Side-chain swaps in a minibinder against an archaeal Mut7-C protein

The target is a Mut7-C RNAse domain-containing protein from Archaea.

Target sequence: MLGKLARWLRILGYSTIYDPKLNDDGLIEKGKEGWILLTSDEELSGRAFRDGVKVIKIEHGDITSQLIQVFKTLNLTPKPEEARCSLCNGLLVEIDIDEAEKKGYNIPPTVQTVWKCVECGHLYWKGSHWDNINRVVREINSRLVRSDS

Starting binder sequence: MVIRRDPEARRLRRAFLANPSLSHAEKERFVRTFQRIYKRVLEPTGSEAAFRRALEEEFGDDFRYFLPQ

Folding the sequences together gives this model.
């Protein structure tokens, strides 16, 4: 359920651990270490609240509404210019297009910039997915601003 | 799942990468080192203070030279 949310939070600039090996005790321990817990589970949410762990109980709904809930609750904004790897949470670094082509990727000729995850090596560039990301960012920012009035 | 704001780590990374005097190779080396220490220190401990100290140890006296004034 929340895996798509985790990928989007990374794309929008926030360090996100989504690890099926972390059980509820592990998640609470991370919360005590300053991580913010995101869960749709009522029991875990209640436990986190009682233990003084910062928690957001994620409402069911579409991904954009869930992102807005997180950003509004935490007073954050989307930061796609600081995106992290959606697959592994690693940091991205800009690389020369020549380096990307040496790895056998067929980079579209309109692409000016390529990024690489320093952890897993996955490549990113501004294509059709970037247009979708920008659309989501504009919607989030619009709805965050409207809540101020 | 869990998420972090990491305001100190974000500020340090942003400041370093904004430095126009650094080459692509220098920025890549910084990001790789930053990520390695982030996973080794910040992820398991949650301590940005320990993370900053580990960065300072890794870069030594040069740590201040990588940040804008």

All structures and outcomes here are computed predictions, untested by experiment.

Binder Phe34 rests against target Leu91, and binder Thr45 grazes target Glu33. Should the candidate F34W+T45R bind worse than the template, meaning the best design so far?

Result: No, it is predicted to bind about as well, so the starting design remains the template. Both new residues keep the old contacts, and the larger ring finds no extra partner.

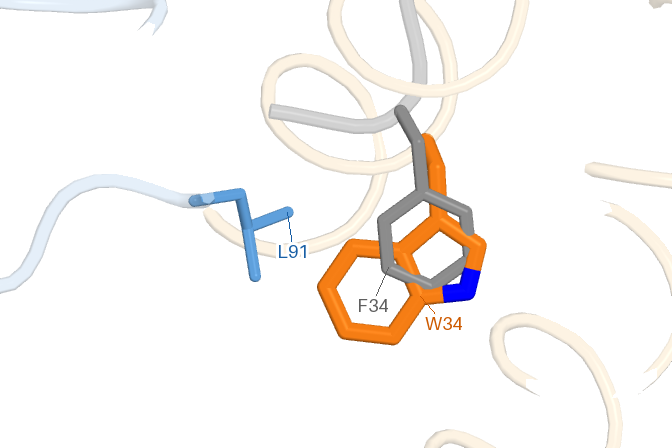
F34W beside target Leu91, with the old side chain gray, the new one orange and the target blue. Throughout, dashed lines are the polar contacts of just the one model drawn; a bond that most other predictions lack is treated as absent in the text.

Binder Met1 touches target Leu2, Leu5, Ala6, Thr16, Tyr18 and Leu38, while binder Arg4 hydrogen-bonds to the target backbone at Ser15, Glu33 and Gly34. Does M1P+R4N lose or gain affinity?

Result: It gains predicted affinity and becomes the template. Both positions shed contacts but keep their backbone bonds to target Leu38 and Ser15, and binder Ile3 gains packing against target Tyr14 and Ile36. The strand may sit better, though neither swap can be credited alone.

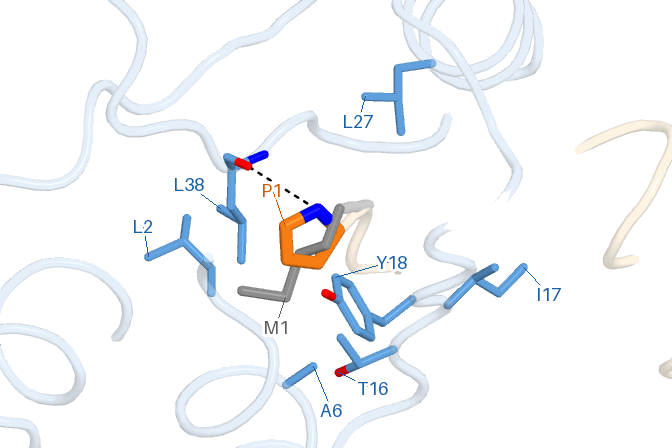
M1P among target Leu2, Ala6, Tyr18 and Leu38.

Binder Asn4 pairs its backbone with target Ser15 and lies against target Trp35. Does N4D disrupt association?

Result: Yes, severely in the prediction, and no reliable bound arrangement emerges. Since arginine and asparagine both serve here, a negative charge near target Glu33 may be the trouble.

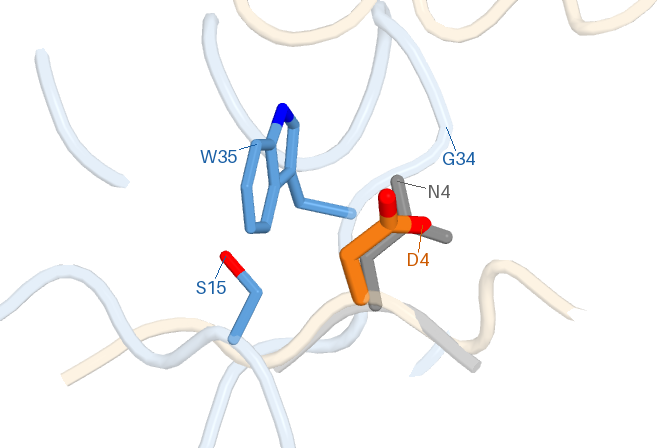
N4D with target Ser15, Gly34 and Trp35.

Binder Thr45 only brushes target Glu33. Were the binder to carry T45Y, how would it fare?

Result: Likely far worse than the template, with no dependable placement on the target. So faint a contact does not explain this, and the earlier tolerance of arginine argues against size alone.

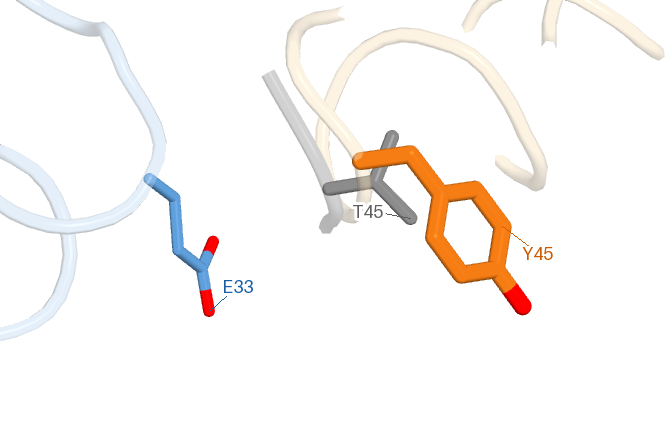
T45Y laid onto the template's pose, near target Glu33.

Binder Ile3 nestles among target Leu9, Tyr14, Ile36, Leu38 and Leu74. How should I3F rank against the template?

Result: Below it in predicted binding. The ring keeps those partners and adds target Val70 and Leu76, but binder Val2 loses target Ile36. Its bulk may nudge the strand out of place.

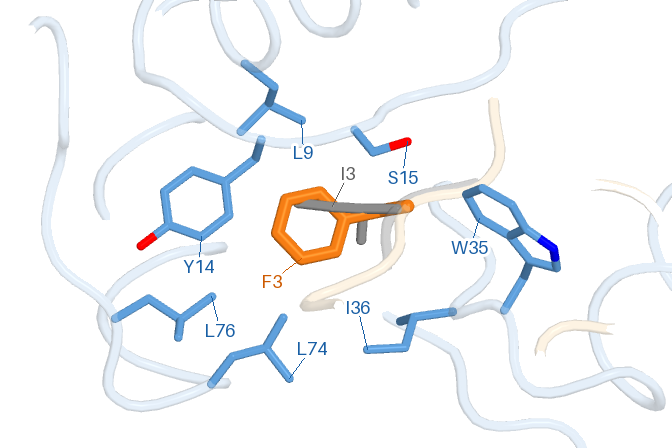
I3F among target Leu9, Tyr14, Ile36 and Leu74.

Binder His24 lies against target Glu94. Should H24L bind worse than the template?

Result: No, it is predicted to bind better and is carried forward. Leucine touches target Glu94 and Ile95, and binder Glu28 regains a salt bridge to target Lys116. A nonpolar side chain may settle this helix against the target strand.

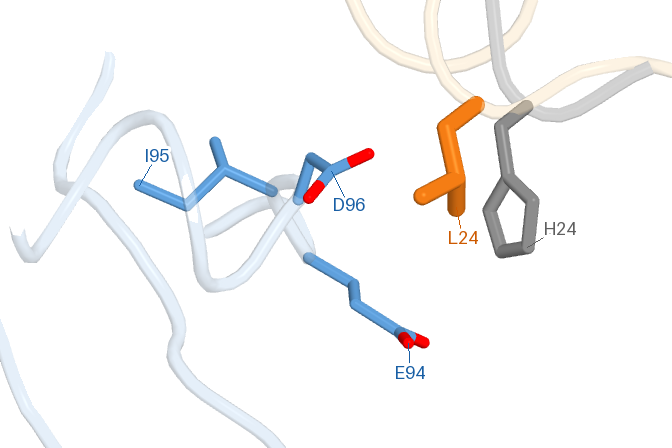
H24L beside target Glu94, Ile95 and Asp96.

Binder Arg5 touches target Leu76 near the like charge of target Lys54, and binder Tyr38 hydrogen-bonds to target Ser15. Does R5K+Y38I lose or gain affinity?

Result: It loses much predicted affinity. The lysine keeps target Leu76, while the isoleucine trades the hydrogen bond for contact with target Leu91. The missing hydroxyl may matter, but the two swaps are not separated.

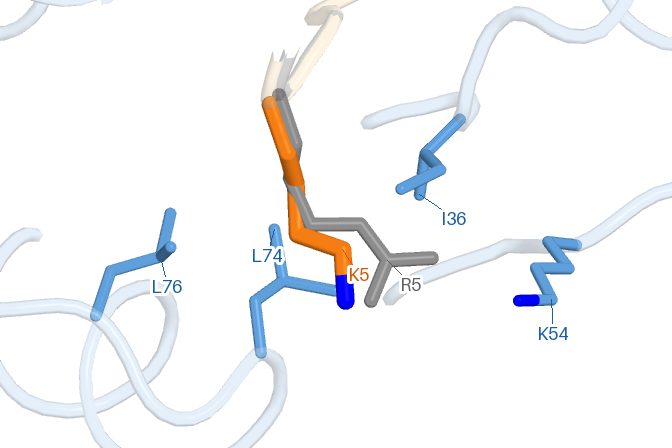
R5K near target Ile36, Lys54 and Leu76.

Binder Glu43 touches target Ile17 and makes backbone-mediated hydrogen bonds with target Lys30 and Trp35. How would a candidate carrying E43D fare?

Result: Likely far worse, although aspartate keeps those contacts. Elsewhere, binder Arg13, Tyr38 and Leu42 lose their links to target Glu82, Ser15 and Trp35, respectively. The shorter side chain may pull the helix out of position.

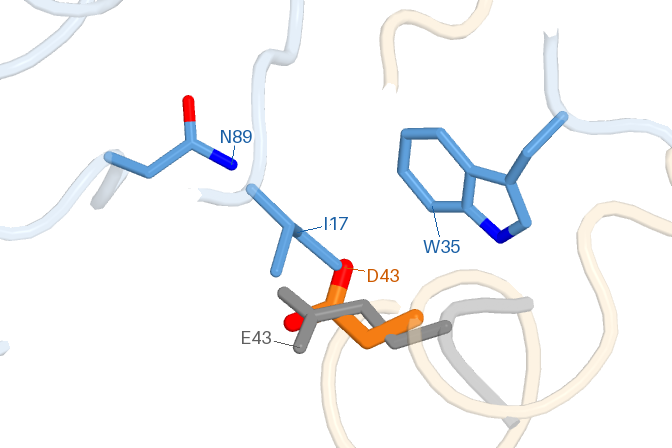
E43D with target Ile17, Trp35 and Asn89.

Binder Ile3 fills a hydrophobic pocket and pairs its backbone with target Ile36, while binder Asp6 skims target Ser15 and Arg84. Does I3P+D6K disrupt association?

Result: Yes, predicted association suffers badly, leaving no trustworthy pose. Proline lacks the amide hydrogen used in strand pairing, and lysine might repel target Arg84. Either could be responsible.

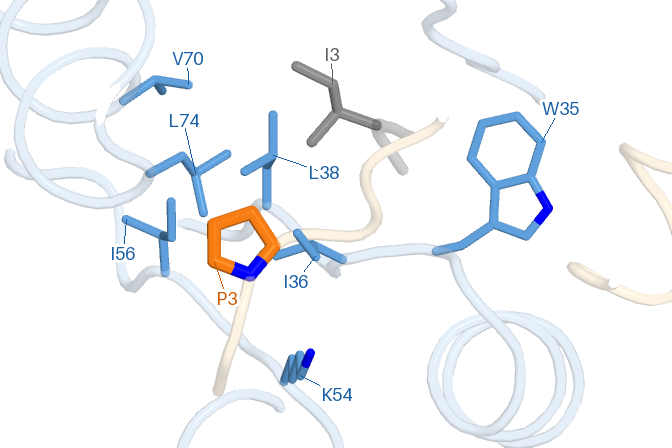
I3P laid onto the template's pose, near target Ile36, Leu38 and Leu74.

Binder Arg10 forms a salt bridge with target Glu82, bonds to the backbone of target Gly13 and leans on target Tyr14. Where should R10V rank?

Result: Far below the template in predicted binding. Valine scarcely reaches target Glu82 and loses the rest, suggesting that this site needs arginine's length, charge and hydrogen-bond donors.

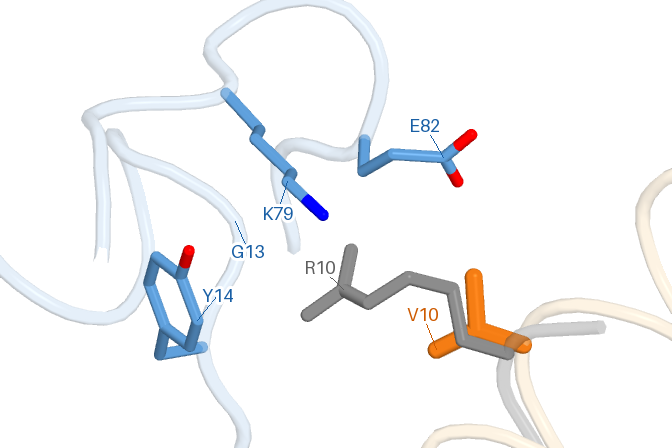
R10V with target Gly13, Tyr14 and Glu82.

Binder Arg5 still touches target Leu76, close to target Lys54. Should R5P bind worse than the template?

Result: No, it is predicted to bind better and becomes the template. Proline keeps target Leu76, adds target Ile36 and removes the charge repulsion. Lysine also avoided that repulsion in its paired candidate, so proline's compact, rigid ring may be what helps.

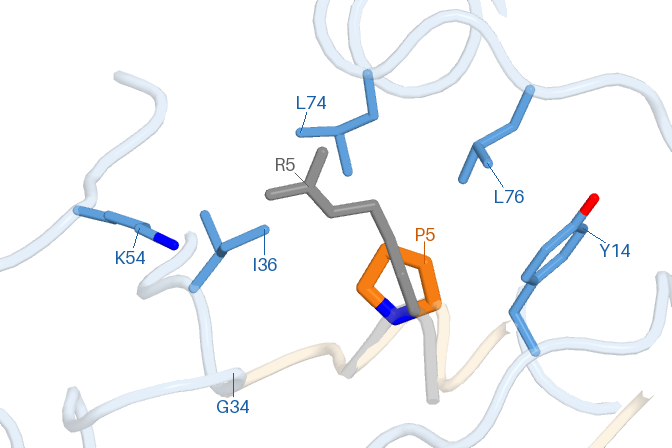
R5P among target Ile36, Lys54 and Leu76.

Binder Arg13 forms a salt bridge with target Glu82 and touches target Leu91, near target Arg84. Does R13W lose or gain affinity?

Result: It loses predicted affinity. Tryptophan touches target Glu82 and Leu91 without the bridge, and binder Gln35 loses a hydrogen bond to target Glu119. A bulky ring may suit this charged patch poorly.

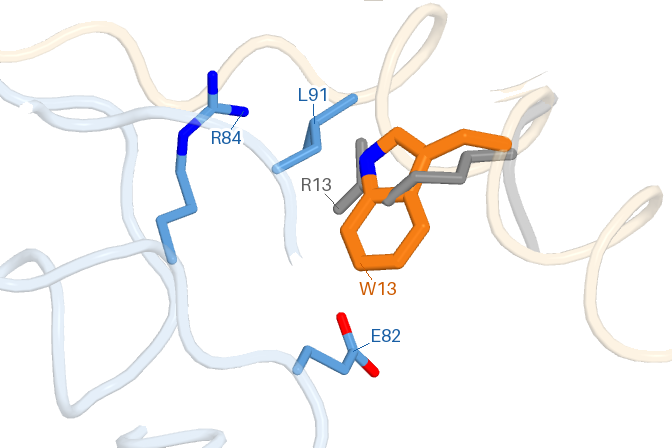
R13W beside target Glu82, Arg84 and Leu91.

Binder Asp6 hardly meets the target, whereas binder Glu28 touches target Val93 and pairs its charge with target Lys116. How would D6Y+E28Y fare?

Result: Likely far worse. Binder Tyr6 reaches target Trp35, and binder Tyr28 covers target Val93, Ile95 and Val118. However, the salt bridge disappears and binder Val2, Ile3 and Pro5 each lose a hydrophobic contact. These losses may outweigh the gains, with neither swap singled out.

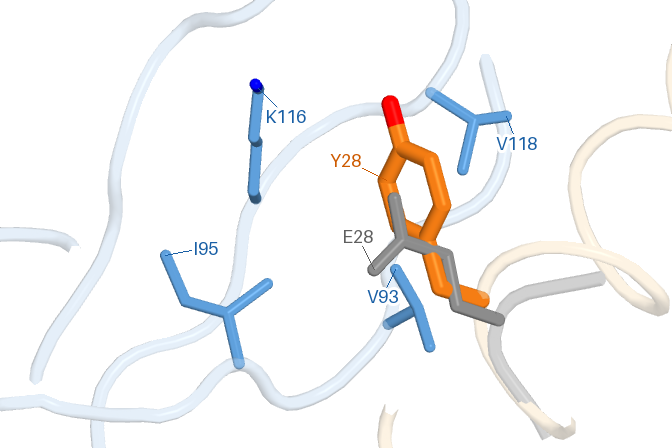
E28Y with target Val93, Ile95, Lys116 and Val118.

Binder Arg13 retains its links to target Glu82 and Leu91 in the template. Does R13K disrupt association?

Result: No, predicted association is essentially unaffected, and the template stays. Lysine keeps only target Leu91, so this salt bridge seems dispensable and is unlikely to explain tryptophan's setback alone.

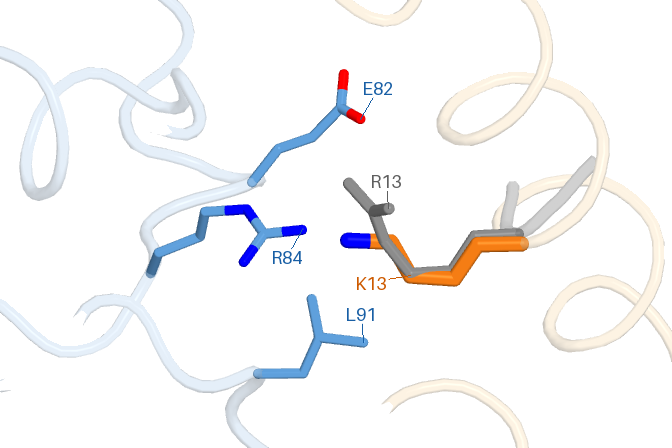
R13K beside target Glu82, Arg84 and Leu91.

Binder Arg32 lies against target Val118 and bonds to its backbone, while binder Ser47 grazes target Glu33. How should R32N+S47L rank?

Result: Far below the template in predicted binding. With no reliable complex to inspect, contacts cannot show which swap does the harm.

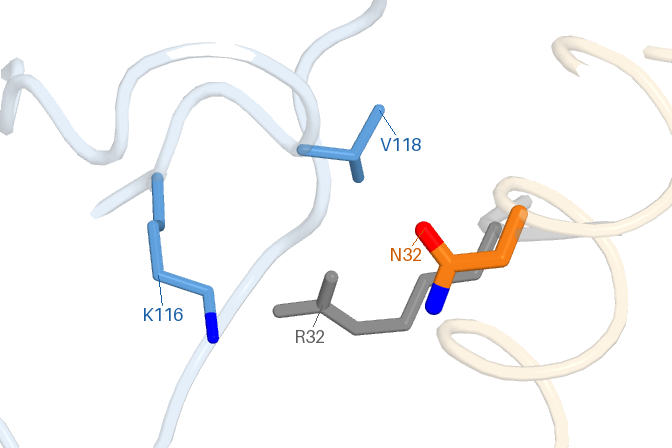
R32N near target Lys116 and Val118.

Binder Leu42 meets target Trp35 through both packing and a backbone hydrogen bond. Should L42I bind worse?

Result: No, predicted binding is about the same, and the swap is not kept. The packing goes but the hydrogen bond survives, and a new salt bridge from binder Asp6 to target Arg84 may compensate.

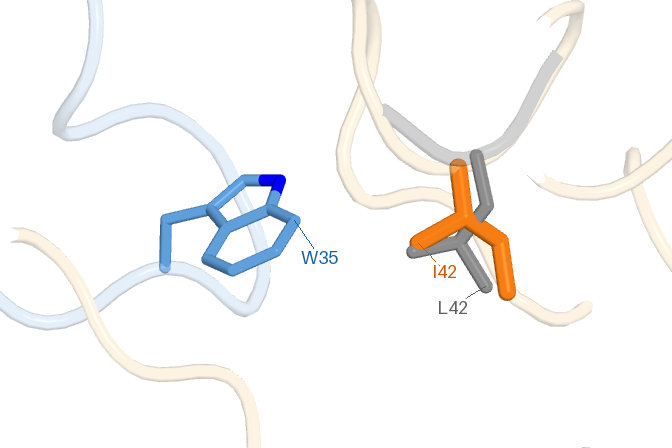
L42I beside target Trp35.

Binder Glu43 now touches target Ile17 and has a backbone hydrogen bond with target Trp35. Does E43K lose or gain affinity?

Result: It loses heavily in predicted affinity. Lysine keeps both contacts and also rests on target Trp35, but binder Ile3, Pro5 and Arg10 lose some packing. Local contacts explain little, though with aspartate also faring badly, both length and charge may matter.

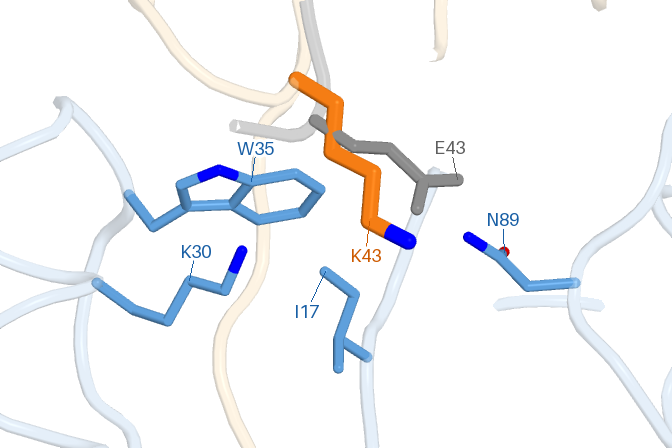
E43K with target Ile17, Lys30 and Trp35.

Binder Ile3 still contacts target Leu9, Tyr14, Ile36, Leu38 and Leu74. How would I3L fare?

Result: Likely on par with the template, which stays. Leucine packs against only target Leu9 and Leu38 but preserves the backbone bond to target Ile36. A medium aliphatic side chain with intact strand pairing appears sufficient.

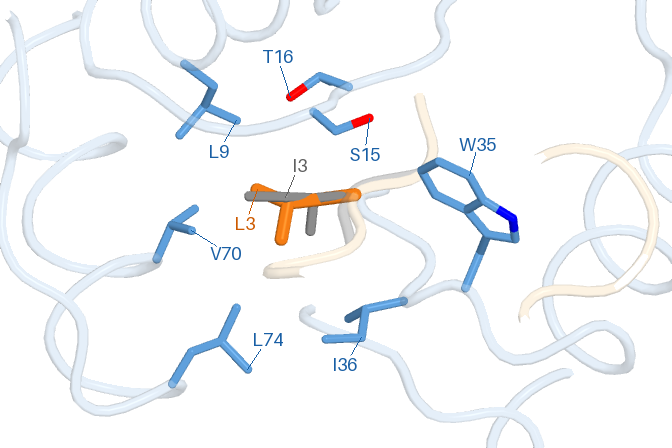
I3L among target Leu9, Ile36 and Leu74.

Binder Arg32 touches and hydrogen-bonds to target Val118, near the positive target Lys116. Does R32Q disrupt association?

Result: No, predicted association is about unchanged, and the template stands. Glutamine keeps the packing while dropping both the hydrogen bond and the repulsion, changes that may cancel.

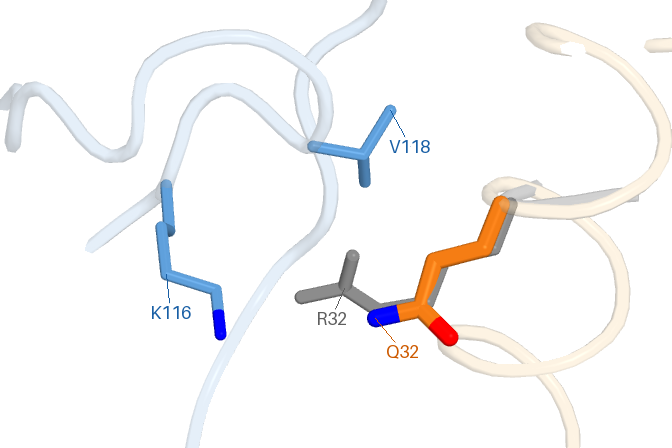
R32Q near target Lys116 and Val118.

The best design overall carries M1P+R4N+R5P+H24L. It is predicted to bind far better than the start, with a confidently modelled interface.

Final binder sequence: PVINPDPEARRLRRAFLANPSLSLAEKERFVRTFQRIYKRVLEPTGSEAAFRRALEEEFGDDFRYFLPQ

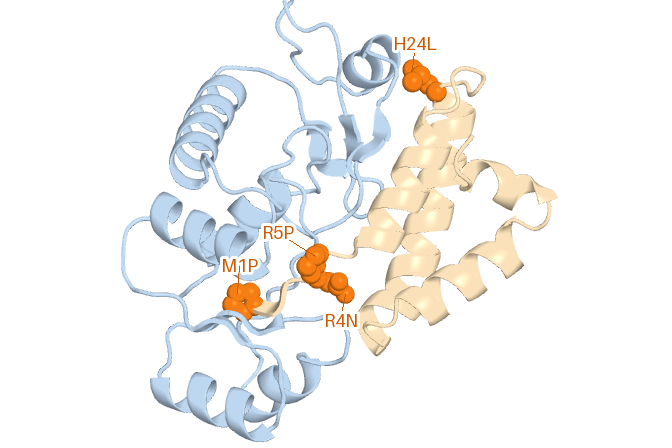
The final complex, with the target pale blue, the binder pale orange and the side chains that differ from the start as orange spheres.

The predictions favor a binder whose first four residues pair their backbone with target Leu38, Ile17, Ile36 and Ser15. In the binder, they favor Pro1 together with Asn4, isoleucine or leucine at position 3, and proline at position 5. On its helices, they favor Arg10 reaching target Glu82, a nonpolar Leu24 beside target Glu94, and Glu43 by target Ile17 and Trp35. Binder Val31, Phe34 and Gln35 cover the hydrophobic patch around target Leu91, and the polar links of binder Glu28 and Tyr38 look worth keeping, though that evidence comes from paired swaps.

Binder positions 13, 32 and 42 accept lysine, glutamine and isoleucine, respectively. The predictions disfavor aspartate at 4, valine at 10, a shorter or oppositely charged residue at 43, and the aromatic rings tried at 3, 13 and 45, even where a ring adds contacts.